Single edits to a minibinder against RegX3

The target was the sensory transduction protein RegX3 from Actinomycetes.

Target sequence: MRILLVEDDDRVVAALTAALQRMNPQVTRARTGAEAWELYQEADLILLDMGLPDKDGFALCRQIRAQSDVPIIAVTARREESSVVSALRAGVDDYVTKPYRLAELMARIDAVMRRFGRQPVEPTSQVGDLLVDRGARQAYVAGQAVPLARKEFDLLSMLMQADGDLLTREALMEAIWETCWVGASRTLDVHVATLRSKLGRPGLIETVRGVGYRIATDTAGVQD

Starting binder sequence: SALEEIKREFYALAERLRKMPFREAILELDEFIDRLDASDAFTEAERMEMYELFVELHDELPDR

Folding the sequences together gives this model.
């Protein structure tokens, strides 16, 4: 995993680099916003100190976000609600206030990287005769519109974006219901059941027992 | 009928859930579904009809 660390304090860099080693990363350090701008395209995660010597950290976040969905965690000295709102409007994925514990920062990295499993949103996705149009928020089966409830569409869209990768129950609950996972919730299972019924394509959504769900793709199981 | 009774129960629950915190509402809905699934009184079509009502209610609940 390639990590761009935007930080001008060598002691902070040394501490973060040491803590990050358990993730087996490639850490690239930028001392300034100008350096970060030159390097962001090569990063899988950006840790951005908002106290940059050469430019407004919020402006840099907006500039990067206009070109990329790369995860950004902002590090800020400000705790005021207005600073948090400004960071979120600039497009950061999470923030950490100084002073921070390394354990807290590592937990936030883990949370962001779980959410980052979302690739850049494609306007459409297709498997067989199922088409998902994200701009219109509409699913089509064999060219015919299939009305879905809001959370049913979000569930299908997320499974299609994962393109056959397993999505855990916890990841789906957090992404769609925007809440902490609360154990064995029937909410997800009921939405999968109604979604399957509306799509009318047996086997399209696969249950991985005890773990989660995935979209069946055109794999060896389809032809044999 | 058992379907009419469970629907009345569901709608009464829905009115309460709109006034409670989202996490508490989710737990109440899980308990309702567990009771629905445990019952022998319903066909698969009737169970699916209740599931669709459940899904529609989730769209109406506050996300927080």
């Amino acid at each position: 995993m390639r990590i761009l660390l935007v930080e001008d304090d060598d002691r902070v860099v040394a501490a973060l680099t040491a803590a990050l080693q358990r993730m087996n990363p490639q850490v690239t350090r930028a001392r300034t916003g100008a350096e970060a701008w030159e390097l962001y395209q090569e990063a899988d995660l950006i840790l951005l100190d908002m106290g940059l010597p050469d430019k407004d950290g919020f402006a840099l976040c907006r500039q990067i976000r206009a070109q990329s969905d790369v995860p950004i965690i902002a590090v800020t000295a400000r705790r005021e609600e207005s600073s948090v709102v400004s960071a979120l409007r600039a497009g950061v994925d999470d923030y950490v206030t100084k002073p921070y514990r390394l354990a807290e920062l590592m937990a936030r990295i883990d949370a962001v990287m779980r959410r980052f499993g979302r690739q850049p949103v494609e306007p459409t996705s297709q498997v067989g005769d199922l088409l998902v149009d994200r701009g219109a928020r509409q699913a089509y089966v064999a060219g015919q519109a299939v009305p879905l409830a809001r959370k049913e569409f979000d569930l299908l869209s997320m499974l299609m974006q994962a393109d056959g990768d397993l999505l855990t129950r916890e990841a789906l609950m957090e992404a769609i219901w925007e809440t902490c996972w609360v154990g064995a919730s029937r909410t997800l299972d009921v939405h999968v059941a109604t979604l399957r019924s509306k799509l009318g394509r047996p086997g399209l959504i696969e249950t991985v027992r005890g773990v989660g769900y995935r979209i069946a793709t055109d794999t060896a199981g389809v032809q044999d | 009928s058992a379907l009419e009774e469970i629907k009345r129960e569901f709608y009464a629950l829905a009115e309460r859930l709109r006034k409670m915190p989202f996490r508490e509402a989710i737990l109440e809905l899980d308990e309702f579904i567990d009771r629905l699934d445990a019952s022998d009184a319903f066909t698969e079509a009737e169970r699916m009809e209740m599931y669709e009502l459940f899904v529609e209610l989730h769209d109406e609940l506050p996300d927080r």

All structures and effects described here came from computer prediction, and none was measured in a laboratory.

The first mutant carried Val55Ala in helix 3 of the binder, where the valine lay against the target's Glu152, His191 and Thr194. The edit was predicted to impair binding severely, and the starting design remained the parent. No reliable bound arrangement emerged, so the loss could not be traced to particular contacts, although alanine would fill less of this space.

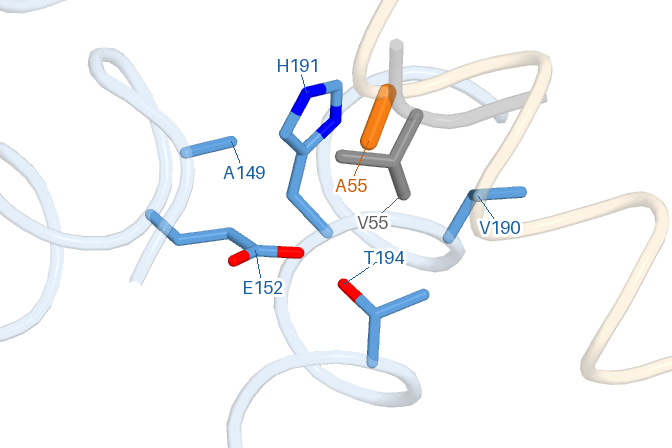
Val55Ala beside target Glu152, His191 and Thr194, with the old side chain in gray, the new one in orange and target residues in blue. Here and below, any dashes link polar atoms that lie close in one sampled model; the discussion ignores those that don't recur across predictions.

His58Asp, also in helix 3, replaced a histidine that hydrogen-bonded to the target's Trp177 and rested on Thr187 and His191. This mutant was predicted to improve binding and became the parent. Asp58 kept the bond to Trp177, added one to His191, and engaged target Lys151 through both a salt bridge and a backbone hydrogen bond. A carboxylate probably suited this cluster of hydrogen-bond donors and positive charge better than histidine did.

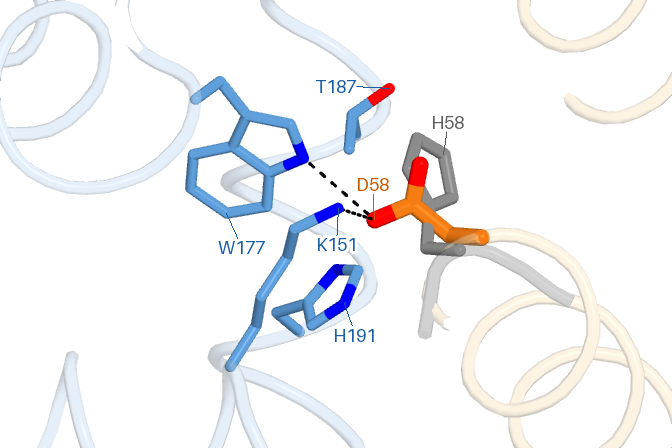
His58Asp among target Lys151, Trp177, Thr187 and His191.

Phe22Lys changed a helix 2 residue that had touched the target's Trp177 in the starting design but had no consistent contact in the current parent. The edit was predicted to stabilize the complex and was carried forward. Lys22 hydrogen-bonded to the backbone of Trp177 and formed a salt bridge with target Glu178, while binder Asp63 lost its bridge to target Lys151. The long, charged side chain apparently reached polar partners that a phenyl ring could not use.

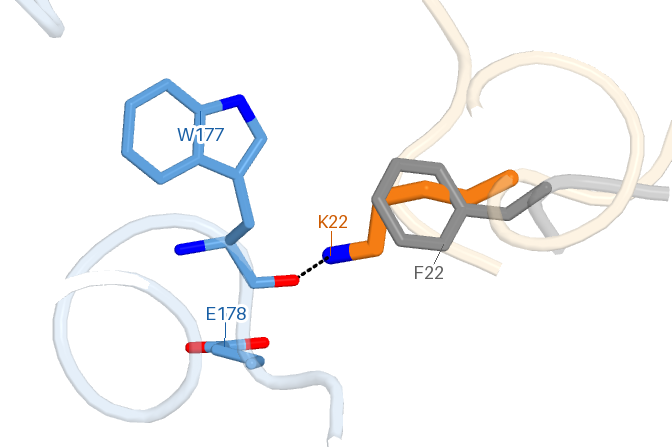
Phe22Lys near target Trp177 and Glu178, with the old binder overlaid on the new pose.

Val55Trp put a large aromatic residue in place of the valine that contacted the target's Glu152, His191 and Thr194. It was predicted to destabilize the complex greatly and was discarded. The mutant could not be placed on the target with confidence, plausibly because the indole ring was too bulky for the site.

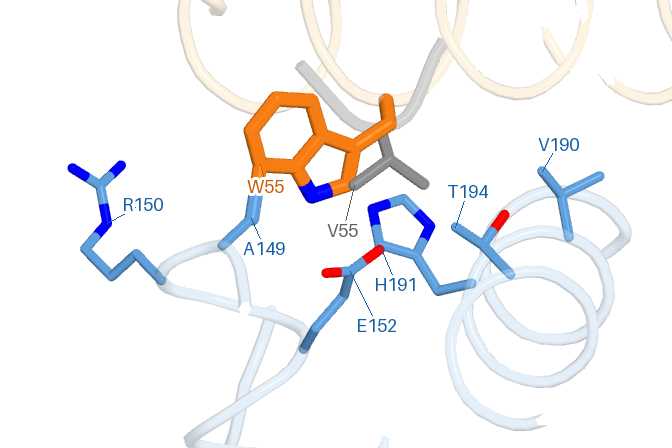
Val55Trp with target Glu152, His191 and Thr194.

Val55Ala was then made in the parent containing Lys22 and Asp58, where the valine still met target Glu152, His191 and Thr194. Once more it was predicted to impair binding severely and was rejected. Ala55 touched only His191, suggesting that valine's two methyl branches were needed to reach the other neighbors.

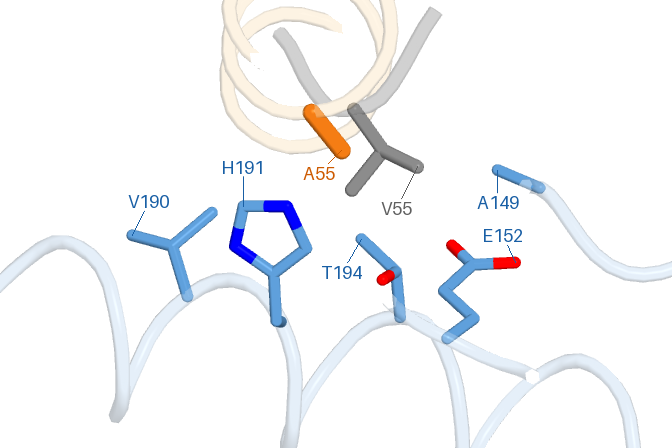
Val55Ala with target Glu152, His191 and Thr194.

Glu52Gly removed a helix 3 side chain that only grazed the target's Thr194. Predicted binding was essentially unchanged, and the parent was retained. Glycine stayed in marginal contact with Thr194, so there seemed to have been little to lose.

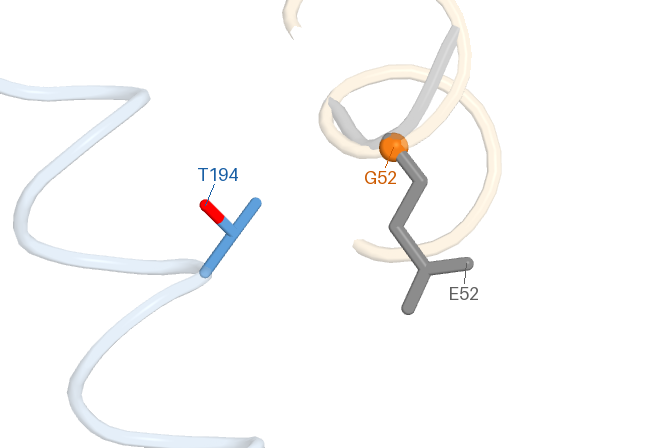
Glu52Gly near target Thr194, with the old binder overlaid on the new pose.

Val55Gly took away the whole side chain that sat against the target's Glu152, His191 and Thr194. The mutant was predicted to destabilize the complex markedly and was dropped. Only a faint contact with His191 survived. Lost packing was the likely cause, perhaps compounded by glycine's poor helix propensity.

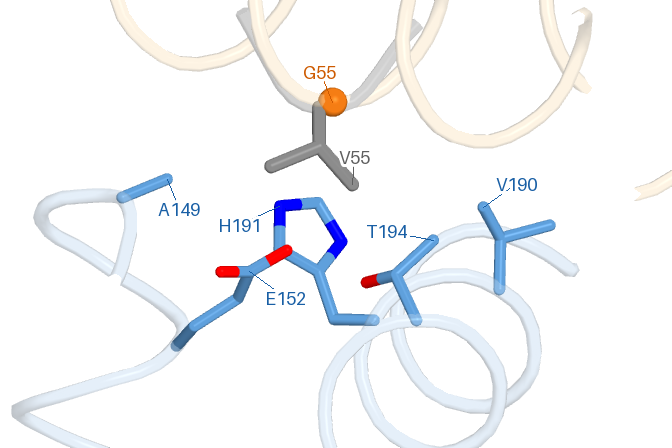
Val55Gly with target Glu152, His191 and Thr194.

Glu56Arg reversed the charge of a helix 3 residue with no persistent target contact. It was predicted to leave binding about the same and was not kept. Arg56 likewise found no partner. Binder Glu52 gained a salt bridge to target Lys198 but also came near the like-charged target Glu152, and these effects may have offset each other.

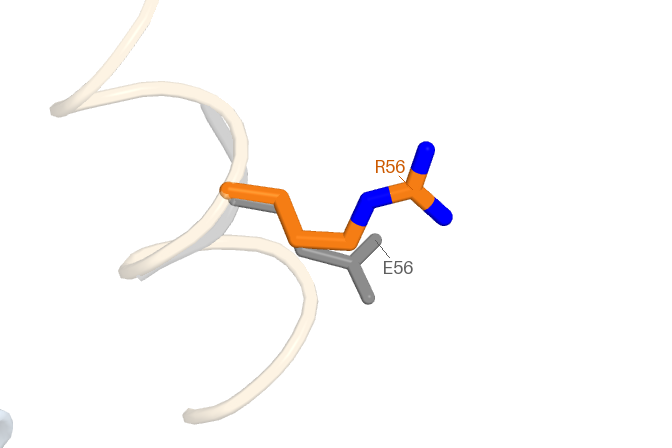
Glu56Arg, with no target residue close enough to be drawn.

Asp30Tyr altered a helix 2 aspartate that lay against the target's Ser185 and Arg186, hydrogen-bonding to Ser185, Thr187 and the backbone of Arg186 and Thr187. It was predicted to impair binding strongly, so the parent stood. Tyr30 merely rested on Thr187. In addition, binder Lys22 lost its bond to the target's Trp177 backbone, and binder Asp58 its bond to target His191. A small carboxylate can accept hydrogen bonds from exposed backbone amides at the start of a helix, as it probably did here, whereas the bulky ring appeared to disrupt that network.

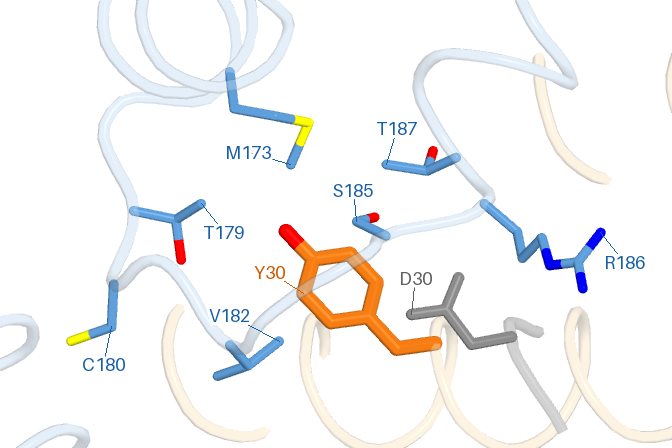
Asp30Tyr beside target Ser185, Arg186 and Thr187.

Leu27Ala shortened a helix 2 leucine that leaned on the target's Trp181. The predicted stability of the complex hardly moved, and the edit was set aside. Alanine only brushed Trp181, which implied that the leucine contact contributed little.

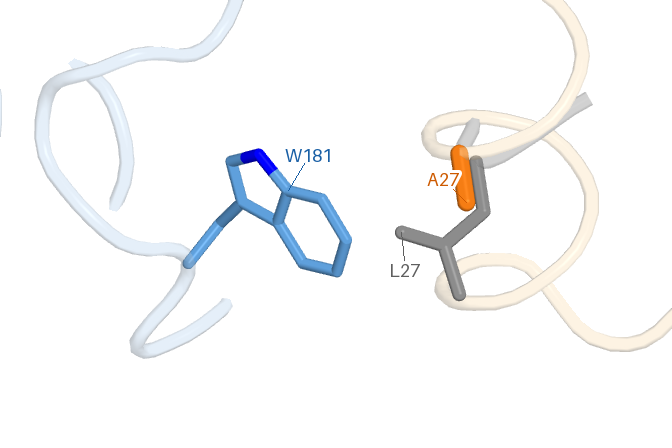
Leu27Ala near target Trp181.

Val55Ser introduced a small polar residue where valine packed against the target's Glu152, His191 and Thr194. This mutant was predicted to impair binding and was not adopted. Ser55 hydrogen-bonded to Glu152 and touched His191 but no longer reached Thr194. The new bond may have partly compensated for lost packing, since the penalty was milder than with alanine or glycine in the same parent.

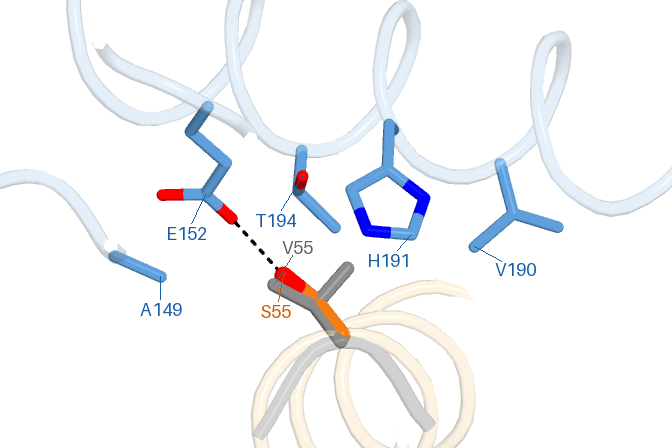
Val55Ser with target Glu152, His191 and Thr194.

Asp34Glu lengthened a helix 2 residue that both packed against the target's Arg186 and formed a salt bridge with it. No appreciable change in binding was predicted, and Asp34 stayed. Glu34 kept the packing without the bridge, suggesting that this particular ion pair was dispensable.

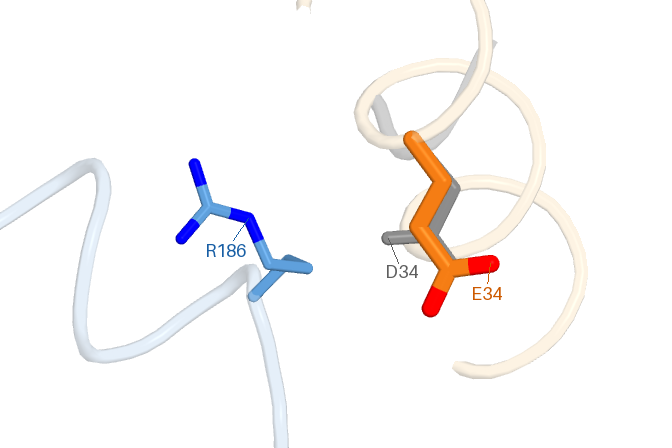
Asp34Glu beside target Arg186.

Ile26Tyr replaced a helix 2 isoleucine in contact with the target's Trp177 and Trp181. The edit was predicted to improve binding, and this mutant became the new parent. Tyr26 retained both tryptophan contacts and extended to target Thr187. Binder Lys22 gained a hydrogen bond to the backbone of target Glu178, and binder Asp58 exchanged its bond to target His191 for one to Thr187, while binder Asp30 lost its bonds to Thr187. The larger ring probably filled the space by the tryptophans more fully, although the rearranged hydrogen bonds may also have contributed.

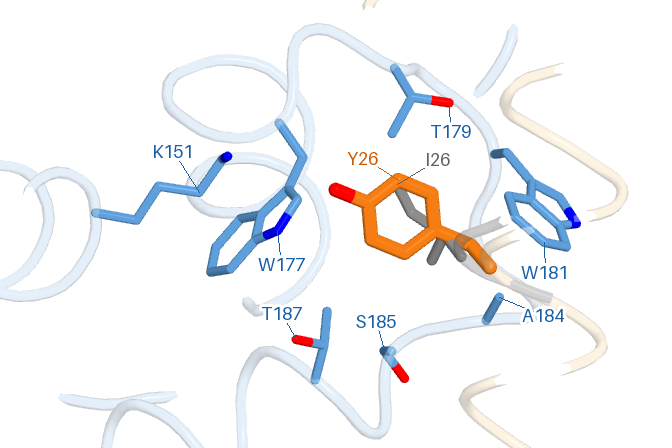
Ile26Tyr among target Trp177, Trp181 and Thr187.

Asp58Gln substituted a longer, neutral residue for the aspartate that paired with the target's Lys151, hydrogen-bonded to Trp177 and Thr187, and touched His191. It was predicted to destabilize the complex greatly and was rejected. Gln58 kept the bonds to Trp177 and Thr187 and the contact with His191, but lost all interaction with Lys151. Binder Asp59 gained contact with target Arg150, yet binder Lys22 lost its bonds to the target backbone and binder Arg23 left target Trp181. Together with His58Asp, this suggested that the site favored a short, negatively charged side chain, and that hydrogen bonding alone was no substitute.

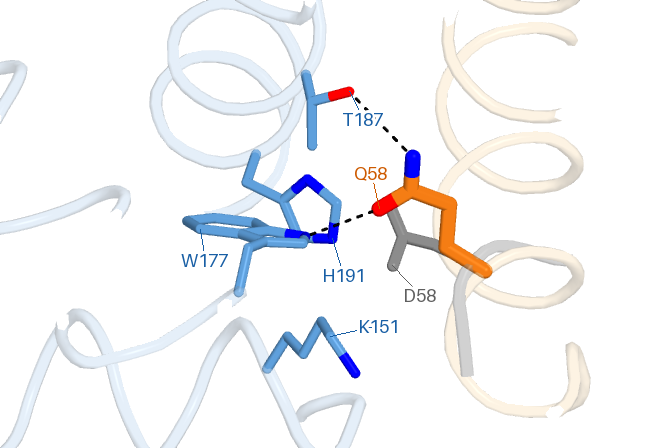
Asp58Gln among target Lys151, Trp177, Thr187 and His191.

Glu4Ala changed a helix 1 residue that made no lasting contact with the target. The edit was predicted to be neutral for binding and was not carried forward. Alanine made no contact either, as expected for a position away from the interface.

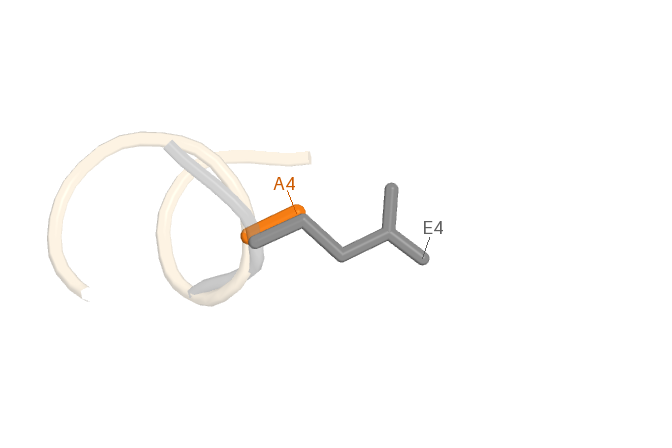
Glu4Ala, with no target residue near enough to be shown.

Val55Ala was repeated in the parent containing Tyr26, with the valine still against target Glu152, His191 and Thr194. It was predicted to impair binding, though less severely than before, and valine was retained. Ala55 again touched only His191, while binder Asp59 gained contact with target Arg150 and a hydrogen bond to the backbone of Lys151. These additions, or the improved parent, may have cushioned the loss.

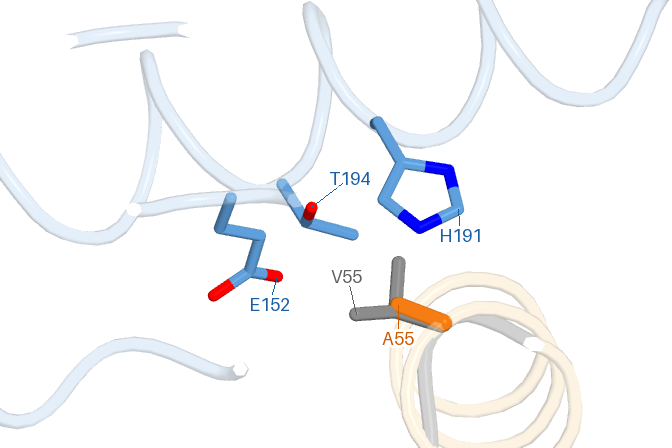
Val55Ala with target Glu152, His191 and Thr194, and the old binder overlaid on the new pose.

Glu52Gly was also revisited in this parent, where the glutamate now packed against the target's Thr194, bridged to Lys198 and lay close to the like-charged Glu152. Predicted binding again stayed about level, and the parent was kept. Gly52 only skimmed Thr194, and binder Asp59 gained contact with target Arg150. Relief of the repulsion may have balanced the lost salt bridge.

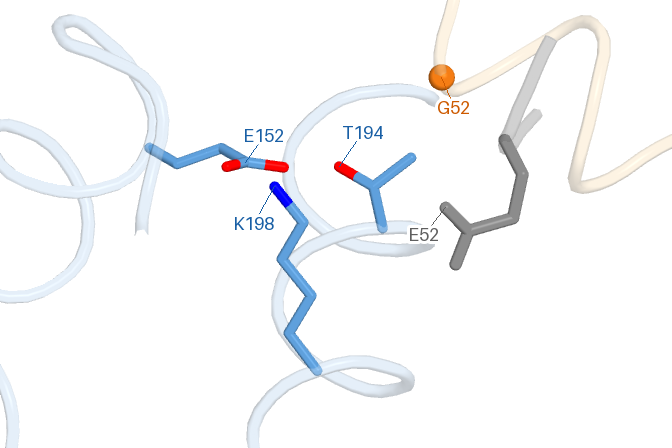
Glu52Gly near target Glu152, Thr194 and Lys198.

The best design was therefore Phe22Lys + Ile26Tyr + His58Asp. It was predicted to improve binding greatly over the starting design, and its interface was modelled with confidence.

Final binder sequence: SALEEIKREFYALAERLRKMPKREAYLELDEFIDRLDASDAFTEAERMEMYELFVELDDELPDR

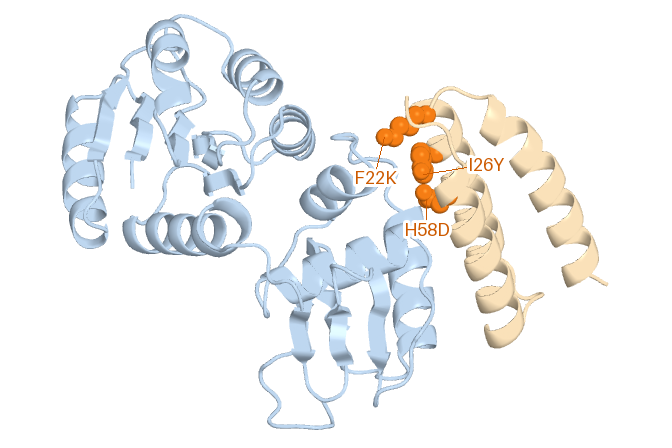
The final complex, with the target in pale blue, the binder in pale orange and the side chains changed by Phe22Lys + Ile26Tyr + His58Asp as orange spheres.

Overall, the predictions favored a binder that presents helices 2 and 3 to RegX3. On helix 3, they favored a compact, branched, nonpolar residue at position 55, against target Glu152, His191 and Thr194, and an aspartate at position 58, beside target Lys151 and Trp177. On helix 2, they favored lysine at position 22 for the target's Trp177 and Glu178 backbone, tyrosine at position 26 against target Trp177, Trp181 and Thr187, and aspartate at position 30 near target Ser185 and Arg186. Binder Ile33, Met48, Tyr51 and Phe54 covered the target helix bearing Val190, Ala193 and Thr194, but their importance was untested. Binder positions 4, 27, 34, 52 and 56 tolerated the edits tried without benefit. The changes to avoid, according to the predictions, were a smaller or much larger side chain at position 55, a neutral replacement for Asp58, and a bulky aromatic ring at position 30.